Target, an antitoxin Xre-like helix-turn-helix domain-containing protein from Gammaproteobacteria: MTARTREQPDPAMVLSKAVLNAARQLTLRQDELGRVLGVHRSAITRLKKNLDLQPDSKQGELALLLIRAARALFALTGGDEDWIRHFMRSPNHLTDV

Starting antibody Fv: VH: EVQLVESGGGLIQPGGSLRLSCAASGLTISDKYMHWVRQAPGKGLEWVSVLDLDGNTYYADSVKGRFTISRNNSKNTLYLQMNSLRAEDTAIYYCARLYGFGLDSWGQGTLVTVSS VL: DIQMTQSPSSVSASVGDRVTITCRASQGVDFELAWYQQKPGKAPQLLIYAAEYLQSGVPPRFSGSGSGTDFTLTITSLQPEDFASYYCQQSYDKTSLTFGGGTKVEIK

The predicted pose of the binder on its target:
């Protein structure tokens, strides 16, 4: 990092970090996250590096919906990671994406 | 530099019509959530309408059926057609862009006065 | 329709004071809450987005907190340029944004 620190995060960085965290909490693989966002897994690799998911895009809209779903599920289950994993792998939950 | 410039405000009698324009530069309105927000004199901010990424339109109940939001992509301009105007529509009208989590770009507003 | 209740409606304060403004949503809006500053005769300006992140150019004496239904804007060490009106606004429903009623911060 240069002597001059990064400026305050912008909405793209905030959205990017939130959706990656949501995917981790929901135990989504990179290809599964790609299917949710309507992109190839290679775009997820770039997203992890660049944190540049644009909020005013269709991908950004889908990301926000995933974040909301993750937050709702986390609240419903009290953060029970094993229950979340079981729920996410139940028939027809993720395959519809 | 993003700029949003409203125009078309003025004095109009109740029942009249006006069309507001919002000319944009530094952003392309066709792929943005574009909003109208109004503020009556001495009052707070009131959301009026949005044009979403797919071109769908939504309105506050207070204006639904009377106002129409639209855009002209080749002119990079957002519009608000206001029909059947009432005294309570008197306000400064702002256009604004929603970027993720906030209205981060605002015009300076155009005043609409509905009075006899 | 998500109602936003903002308090207080006004506050009198001196330069250097700490000012706290609250906003309550009628239903959960997660972190999708923004704060705006409006000076007389000017358009509103975004201060804070996603409940806690400062917009570019906003001084660090401003901070936001909260999630779900209860949110707070804090100004630590009020400056002369901070005398203005402040509004919260939810974007959880992007097809029906709603603002709080506003808080006017005035010179004591």

The site on the target had a largely nonpolar helical patch (Pro11, Val14, Leu15, Leu64, Ile67), bordered by Arg68 and Arg71 on one side and by a polar stretch from Gln54 to Glu61 on the other. Numbering is sequential along each chain, not an antibody scheme. Binder residues are marked VH or VL, and unmarked residues are the target's. All structures and binding effects here were inferred by computation, and none was observed experimentally.

## Mutant 1

Four VH replacements came together: p.Asp31Thr, p.Lys32Arg, p.Leu53Ile and p.Tyr99Arg. VH Asp31 had grazed Asp56, and VH Lys32 had formed a salt bridge with it. VH Leu53 had lain against Asp56, Ser57 and Glu61, while VH Tyr99 had covered Pro11, Pro55 and Asp56 and hydrogen-bonded to Gln54.

The mutant was predicted to hold the target far more loosely than the starting design did. No reliable pose emerged. Losing an aromatic ring beside two prolines may have hurt, but no replacement could be singled out.

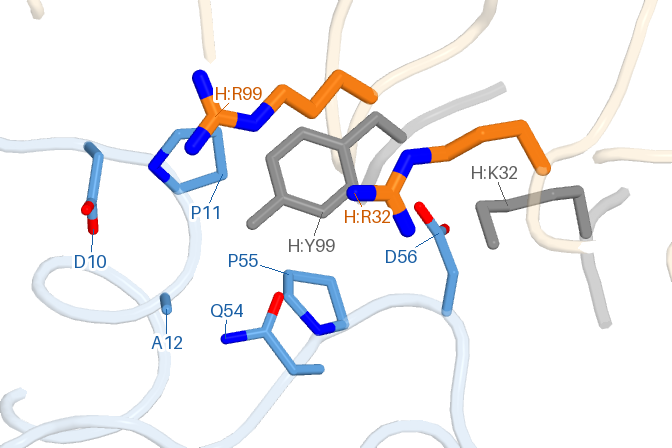
VH p.Tyr99Arg and p.Lys32Arg near target Pro11, Gln54, Pro55 and Asp56, with old side chains gray, new ones orange and target residues blue. Throughout, dashed lines are the polar contacts of just the one model drawn; the description keeps to bonds found in a majority of the models.

## Mutant 2

VL p.Tyr92Met changed a CDR-L3 residue that had rested on Arg68 and hydrogen-bonded to it through the backbone.

The computed outcome for target engagement was a loss. Methionine kept both contacts, but the salt bridge from VL Asp30 to Arg71 disappeared. A flexible chain probably supported arginine's flat guanidinium group less well than a ring had.

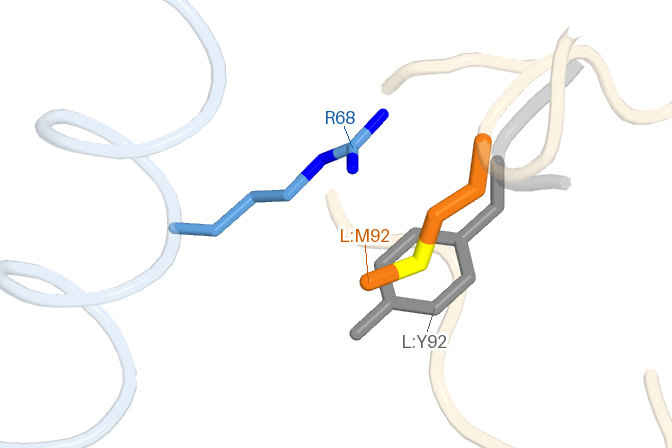
VL p.Tyr92Met beside target Arg68.

## Mutant 3

In CDR-L2, VL p.Tyr53Gln replaced a ring that had touched Pro9 and Val14.

According to the model, this likely had no real effect on binding. Glutamine retained Val14 and let go of Pro9, suggesting that the Pro9 contact contributed little. The replacement was not kept.

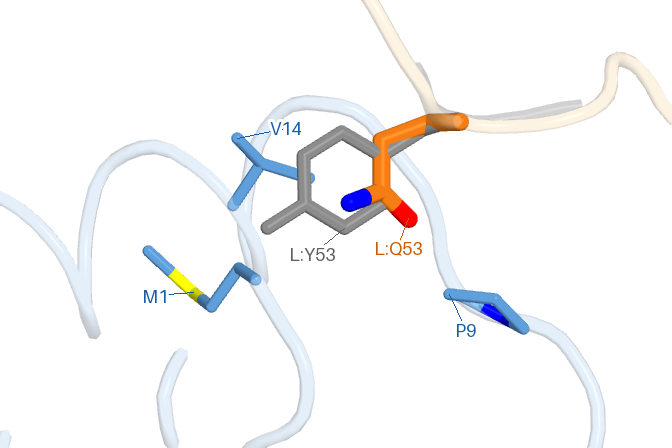
VL p.Tyr53Gln with target Pro9 and Val14.

## Mutant 4

This combined VH p.Tyr33Asn, p.Asp54Gly and p.Gly100Val with VL p.Lys94Phe. VH Tyr33 had packed against and hydrogen-bonded to Glu61, and VH Asp54 had paired with Lys58. VH Gly100 and VL Lys94 had only brushed Pro55 and Leu64, respectively.

The modelled interaction was greatly weakened, and the binder could not be placed with confidence. Lost polar contacts or crowding at the former glycine were possible causes, neither tested alone.

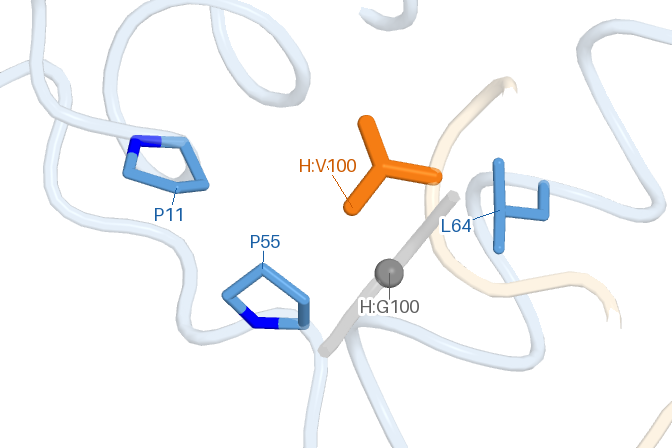
VH p.Gly100Val among target Pro11, Pro55 and Leu64.

## Mutant 5

VH p.Tyr33Phe accompanied VL p.Glu32His, p.Leu54Tyr and p.Tyr92Val. VH Tyr33 had bonded to Glu61, and VL Glu32 had touched Leu64 and formed a salt bridge with Arg68. VL Leu54 had skimmed Gln8 and Pro9, and VL Tyr92 had leaned on Arg68.

Predicted affinity fell steeply relative to the best design so far, with no dependable pose. Changing two partners of Arg68 at once was a plausible cause, though the other replacements may have contributed.

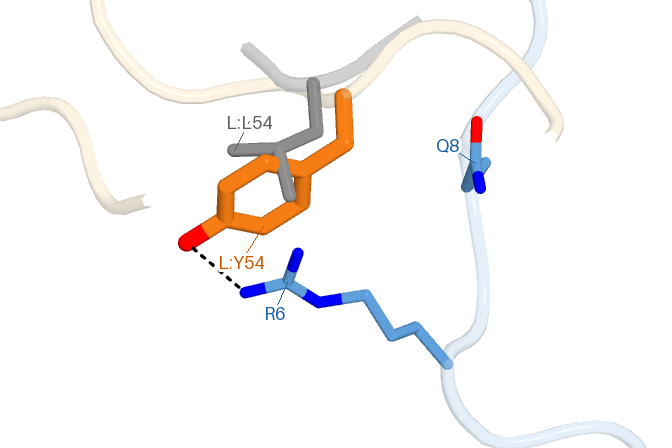
VL p.Leu54Tyr near target Arg6 and Gln8.

## Mutant 6

VL p.Asp30Phe changed a CDR-L1 aspartate that had lain against Arg71 and formed a salt bridge with it.

After this replacement, the binder was predicted to hold on far more tightly than the best design so far, and it was carried forward. The ring packed against both Arg68 and Arg71. VH Phe101 also reached Pro11, although VH Asp54 lost its salt bridge with Lys58. Exposed salt bridges often gain little because water competes for both charges, so an aromatic face against two arginines, with possible cation–π attraction, was probably worth more.

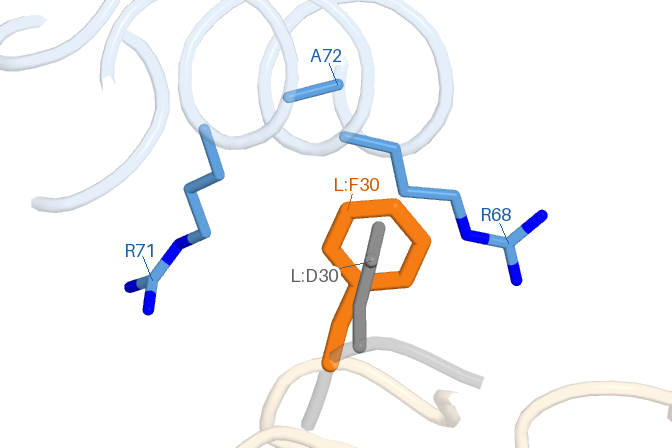
VL p.Asp30Phe with target Arg68, Arg71 and Ala72.

## Mutant 7

VL p.Glu32Asp shortened the acid that had touched Leu64 and paired with Arg68.

The predicted outcome was a large loss, and no convincing complex was obtained. Since the charge was unchanged, reach probably mattered: glutamate's extra methylene may have let it lie along Leu64 and still meet Arg68.

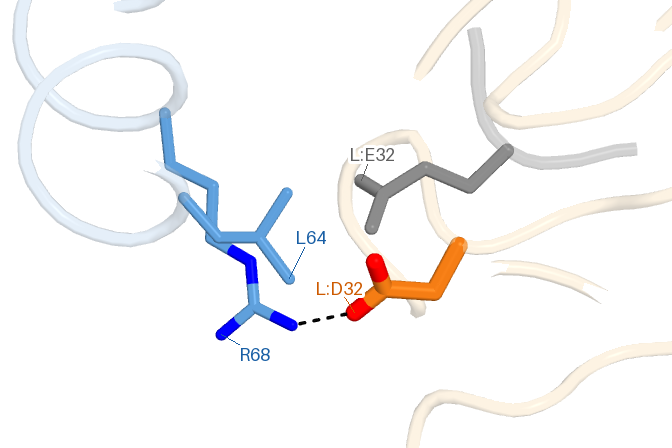
VL p.Glu32Asp with target Leu64 and Arg68.

## Mutant 8

VL p.Tyr49Phe removed the hydroxyl from a framework residue that had hydrogen-bonded to the Pro9 backbone and packed against Pro11 and Val14.

The model indicated that this likely enhanced binding, and the mutant became the best design so far. Phenylalanine gave up the hydrogen bond and contacted Asp10, Pro11 and Val14. On this mostly nonpolar surface, the bond may not have repaid the cost of stripping water from the hydroxyl.

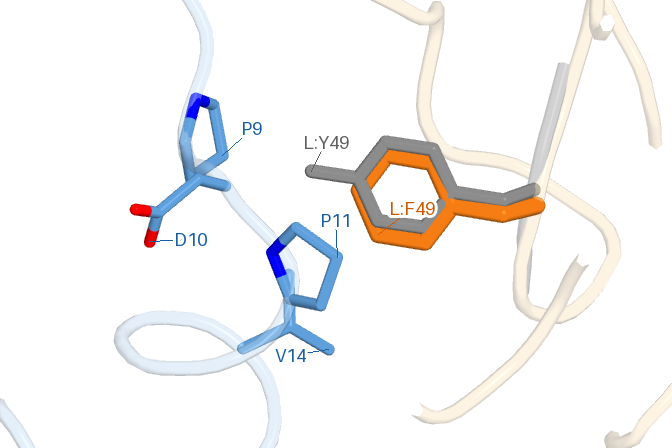
VL p.Tyr49Phe with target Pro9, Asp10, Pro11 and Val14.

## Mutant 9

VH p.Asp31Thr and p.Phe101Met were joined by VL p.Ala50Gln and p.Tyr92Arg. VH Phe101 had sat on Pro11 and Leu15, and VL Tyr92 on Arg68. VH Asp31 and VL Ala50 had made only glancing contact with Asp56 and Val14, respectively.

The computed interaction was severely weakened, leaving the pose uncertain. Two rings were gone and a positive charge had been introduced near Arg68, any of which could have contributed.

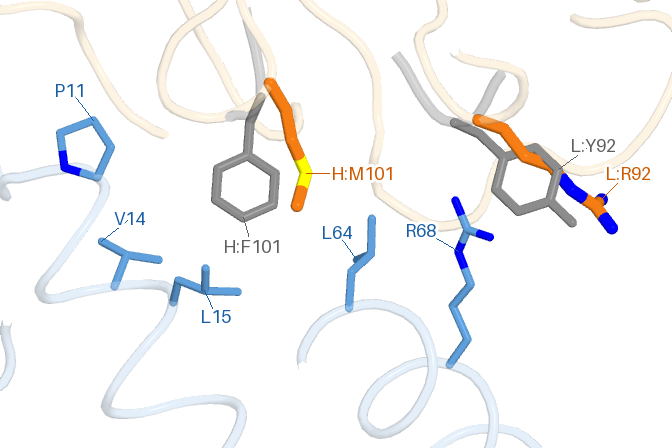
VH p.Phe101Met and VL p.Tyr92Arg with target Pro11, Leu15, Leu64 and Arg68.

## Mutant 10

VL p.Ala50Gly deleted a methyl group that had only just reached Val14.

Predicted affinity fell relative to the best design so far. Glycine made no lasting target contact, and VL Phe31 came away from Ile67. The methyl may have propped up neighboring side chains, or glycine may have loosened the loop.

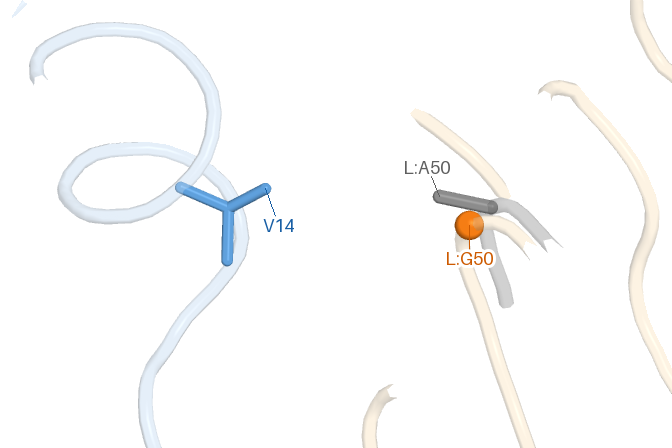
VL p.Ala50Gly beside target Val14.

## Mutant 11

VL p.Tyr92Val was tried alone, replacing the tyrosine whose ring and backbone had both engaged Arg68.

The binder was expected to grip more loosely than the best design so far. The backbone hydrogen bond survived, but the packing did not. VL Phe30 also lost Arg71, and VH Tyr99 its bond to Gln54. A new salt bridge from VL Lys94 to Asp56 did not compensate. As with methionine, the result suggested that the ring mattered.

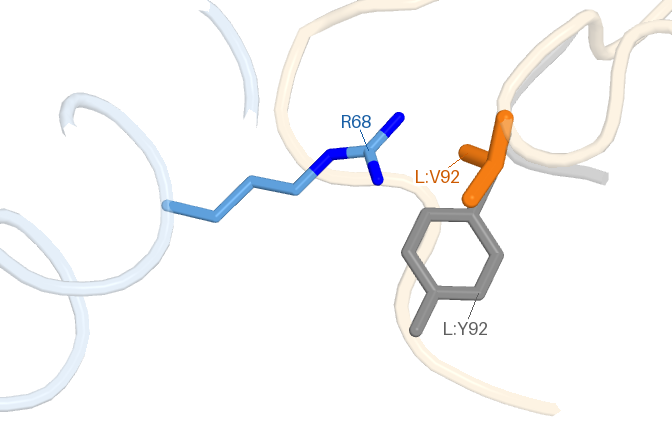
VL p.Tyr92Val beside target Arg68.

## Mutant 12

VL p.Phe31Asp put an acid in place of a ring that had spanned Leu64, Ile67 and Arg71.

The modelled outcome for engagement was a loss. Aspartate formed a salt bridge with Arg71, and VH Lys32 regained one with Asp56, but this position no longer covered Leu64 or Ile67. The nonpolar packing had apparently been worth more than the added charge pairs.

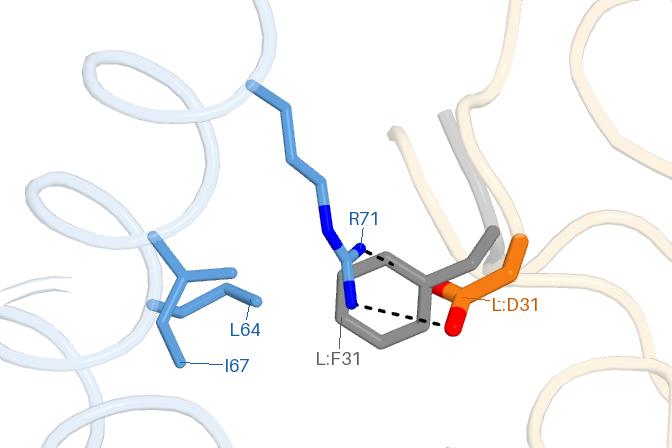
VL p.Phe31Asp with target Leu64, Ile67 and Arg71.

## Mutant 13

This mutant carried VH p.Tyr33Trp, p.Leu53Phe and p.Phe101Glu with VL p.Phe49Gln. VH Tyr33 had bonded to Glu61, and VH Leu53 had touched Asp56. VH Phe101 had covered Pro11 and Leu15, and VL Phe49 had covered Asp10, Pro11 and Val14.

By the model's account, these likely diminished binding sharply, and no trustworthy pose resulted. Making both rings around Pro11 polar was a reasonable suspect, but it was not separated from the other changes.

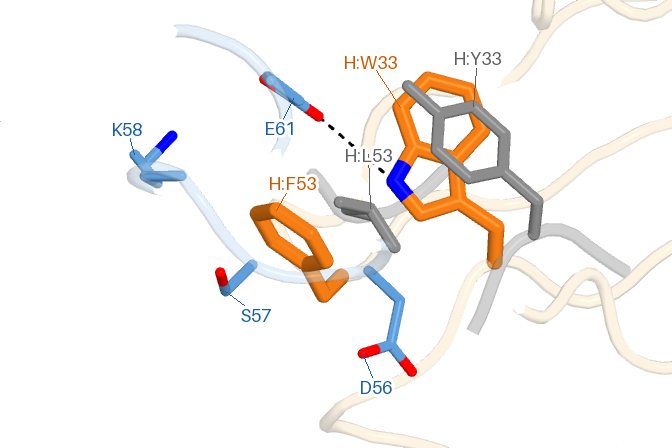
VH p.Leu53Phe and p.Tyr33Trp with target Asp56, Ser57, Lys58 and Glu61.

## Mutant 14

VL p.Phe31Tyr added a hydroxyl to the ring lying on Leu64, Ile67 and Arg71.

The predicted interaction was greatly weakened. Tyrosine kept Ile67 and Arg71 but lost Leu64, while VH Tyr33 and VH Leu53 gained packing around Glu61. The contacts hardly explained so large a drop. Like aspartate, the hydroxyl may have been too polar for this spot.

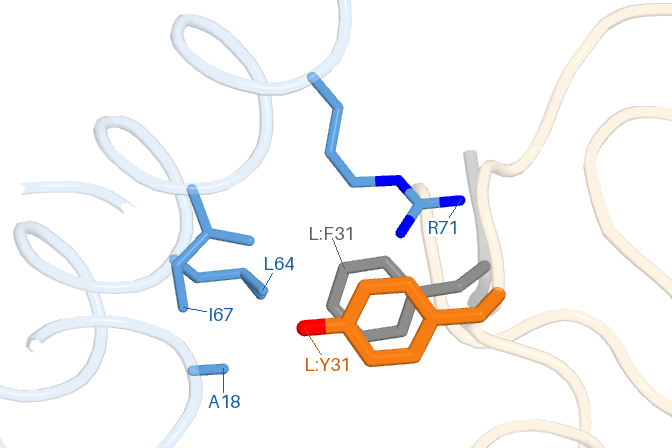
VL p.Phe31Tyr with target Ala18, Leu64, Ile67 and Arg71.

## Mutant 15

VH p.Tyr33Asn, p.Leu53Trp and p.Leu103Phe came with VL p.Leu54Thr. VH Tyr33 had hydrogen-bonded to Glu61, VH Leu53 had touched Asp56, and VL Leu54 had touched Gln8. VH Leu103 had made no persistent target contact.

Predicted affinity rose, and all four replacements were carried forward. VH Trp53 stretched across Asp56, Ser57, Lys58 and Glu61 and hydrogen-bonded to Glu61, while VH Asn33 bonded to Asp56. VH Phe103 and VL Thr54 had no stable target contacts.

The smaller asparagine may have made room for an indole that offered both a broad surface and a hydrogen-bond donor. No replacement was isolated, however, and VH p.Tyr33Asn had also been part of mutant 4, which fared much worse.

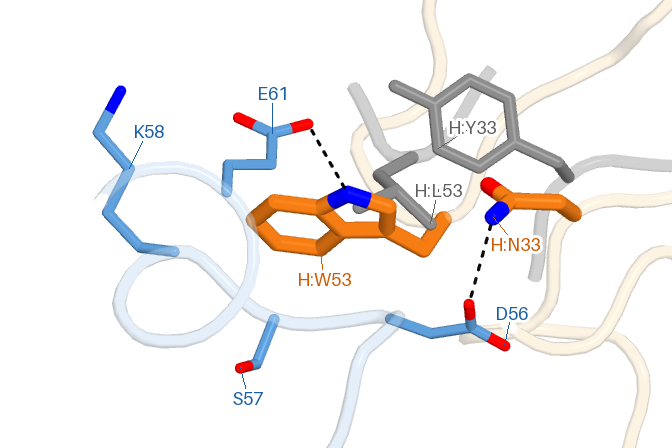
VH p.Leu53Trp and p.Tyr33Asn with target Asp56, Ser57, Lys58 and Glu61.

## Mutant 16

VL p.Phe30Leu substituted an aliphatic side chain for the ring against Arg68 and Arg71.

The binder was predicted to hold on more loosely than the best design so far. Leucine still touched both arginines, while the Leu64 contact passed from VL Phe31 to VH Phe101. Hydrophobicity alone apparently could not match an aromatic face.

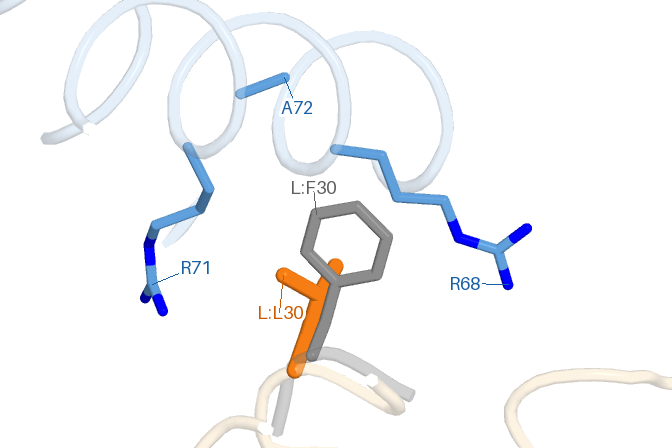
VL p.Phe30Leu with target Arg68, Arg71 and Ala72.

## Mutant 17

VH p.Tyr99Pro and p.Phe101Thr were combined with VL p.Phe30Tyr and p.Phe31Tyr. VH Tyr99 had engaged Pro11, Gln54 and Pro55, and VH Phe101 had covered Pro11 and Leu15. The two VL rings had together covered Leu64, Ile67, Arg68 and Arg71.

The computed outcome was a heavy loss, without a credible pose. VL p.Phe31Tyr had already been costly alone, and removing both CDR-H3 rings may have added to that. The effect of VL p.Phe30Tyr remained unknown.

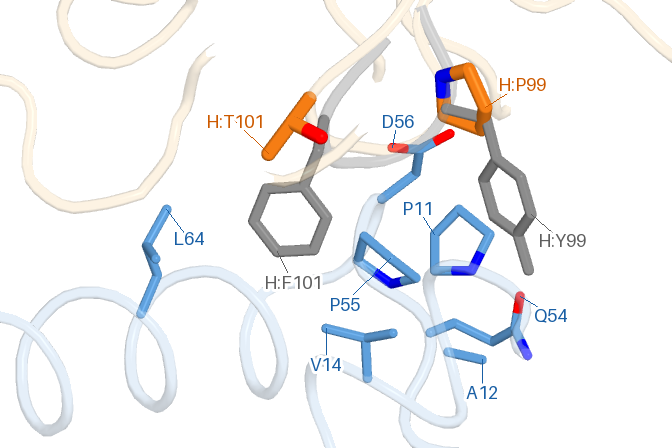
VH p.Tyr99Pro and p.Phe101Thr, laid onto the earlier design's pose, with target Pro11, Gln54, Pro55 and Leu64.

## Mutant 18

VL p.Phe30Ile placed a β-branched side chain where the ring had met Arg68 and Arg71.

The model suggested that this likely diminished binding. Isoleucine reached both arginines, but VL Phe31 and VL Glu32 lost Leu64, which VH Phe101 picked up. The result echoed leucine's and again pointed to the value of a flat ring.

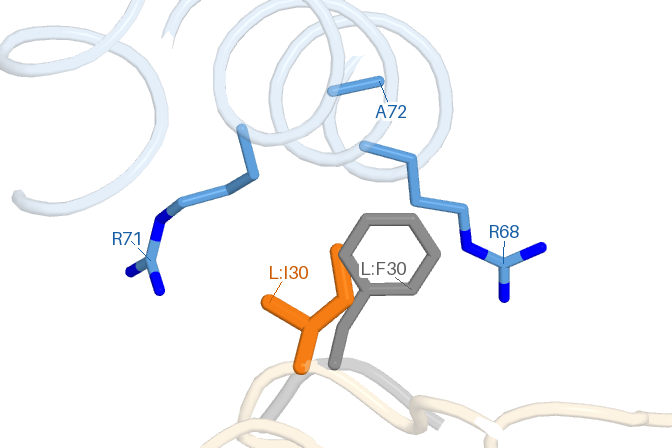
VL p.Phe30Ile with target Arg68, Arg71 and Ala72.

## The resulting design

Mutant 15 was the best overall, with a confidently modelled interface and much stronger predicted binding than the start. It carried VH p.Tyr33Asn, p.Leu53Trp and p.Leu103Phe, and VL p.Asp30Phe, p.Tyr49Phe and p.Leu54Thr.

Its sequence: VH: EVQLVESGGGLIQPGGSLRLSCAASGLTISDKNMHWVRQAPGKGLEWVSVLDWDGNTYYADSVKGRFTISRNNSKNTLYLQMNSLRAEDTAIYYCARLYGFGFDSWGQGTLVTVSS VL: DIQMTQSPSSVSASVGDRVTITCRASQGVFFELAWYQQKPGKAPQLLIFAAEYTQSGVPPRFSGSGSGTDFTLTITSLQPEDFASYYCQQSYDKTSLTFGGGTKVEIK

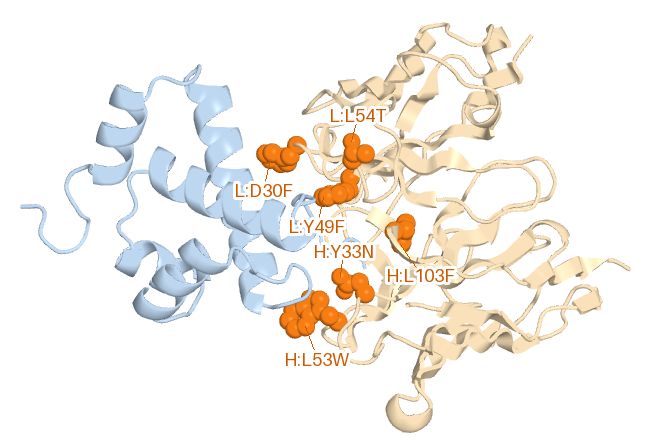
The whole final complex, with the target pale blue, the binder pale orange and side chains that differ from the start as orange spheres.

Around Arg68 and Arg71, the predictions favored aromatic faces at VL Phe30 and VL Tyr92, together with the full-length acid of VL Glu32. On the nonpolar patch, they favored phenylalanine over tyrosine at both VL 31 (against Leu64 and Ile67) and VL 49 (against Pro11 and Val14). VL Ala50 was worth keeping, whereas VL 53 tolerated glutamine.

On the polar side, the preferred design had VH Trp53 across Asp56 to Glu61, with VH Asn33 hydrogen-bonded and VH Arg97 salt-bridged to Asp56. VH Tyr99 and VH Phe101 covered Pro11, Pro55 and Leu15. None of these VH positions was varied alone, so their individual importance was less certain.

The predictions argued against acids in place of rings at VL 30 or 31, aliphatic substitutes at VL 30 or 92, a hydroxyl at VL 31 and a shorter acid at VL 32. Overall, they favored well-fitted aromatic packing over extra salt bridges to this target's arginines.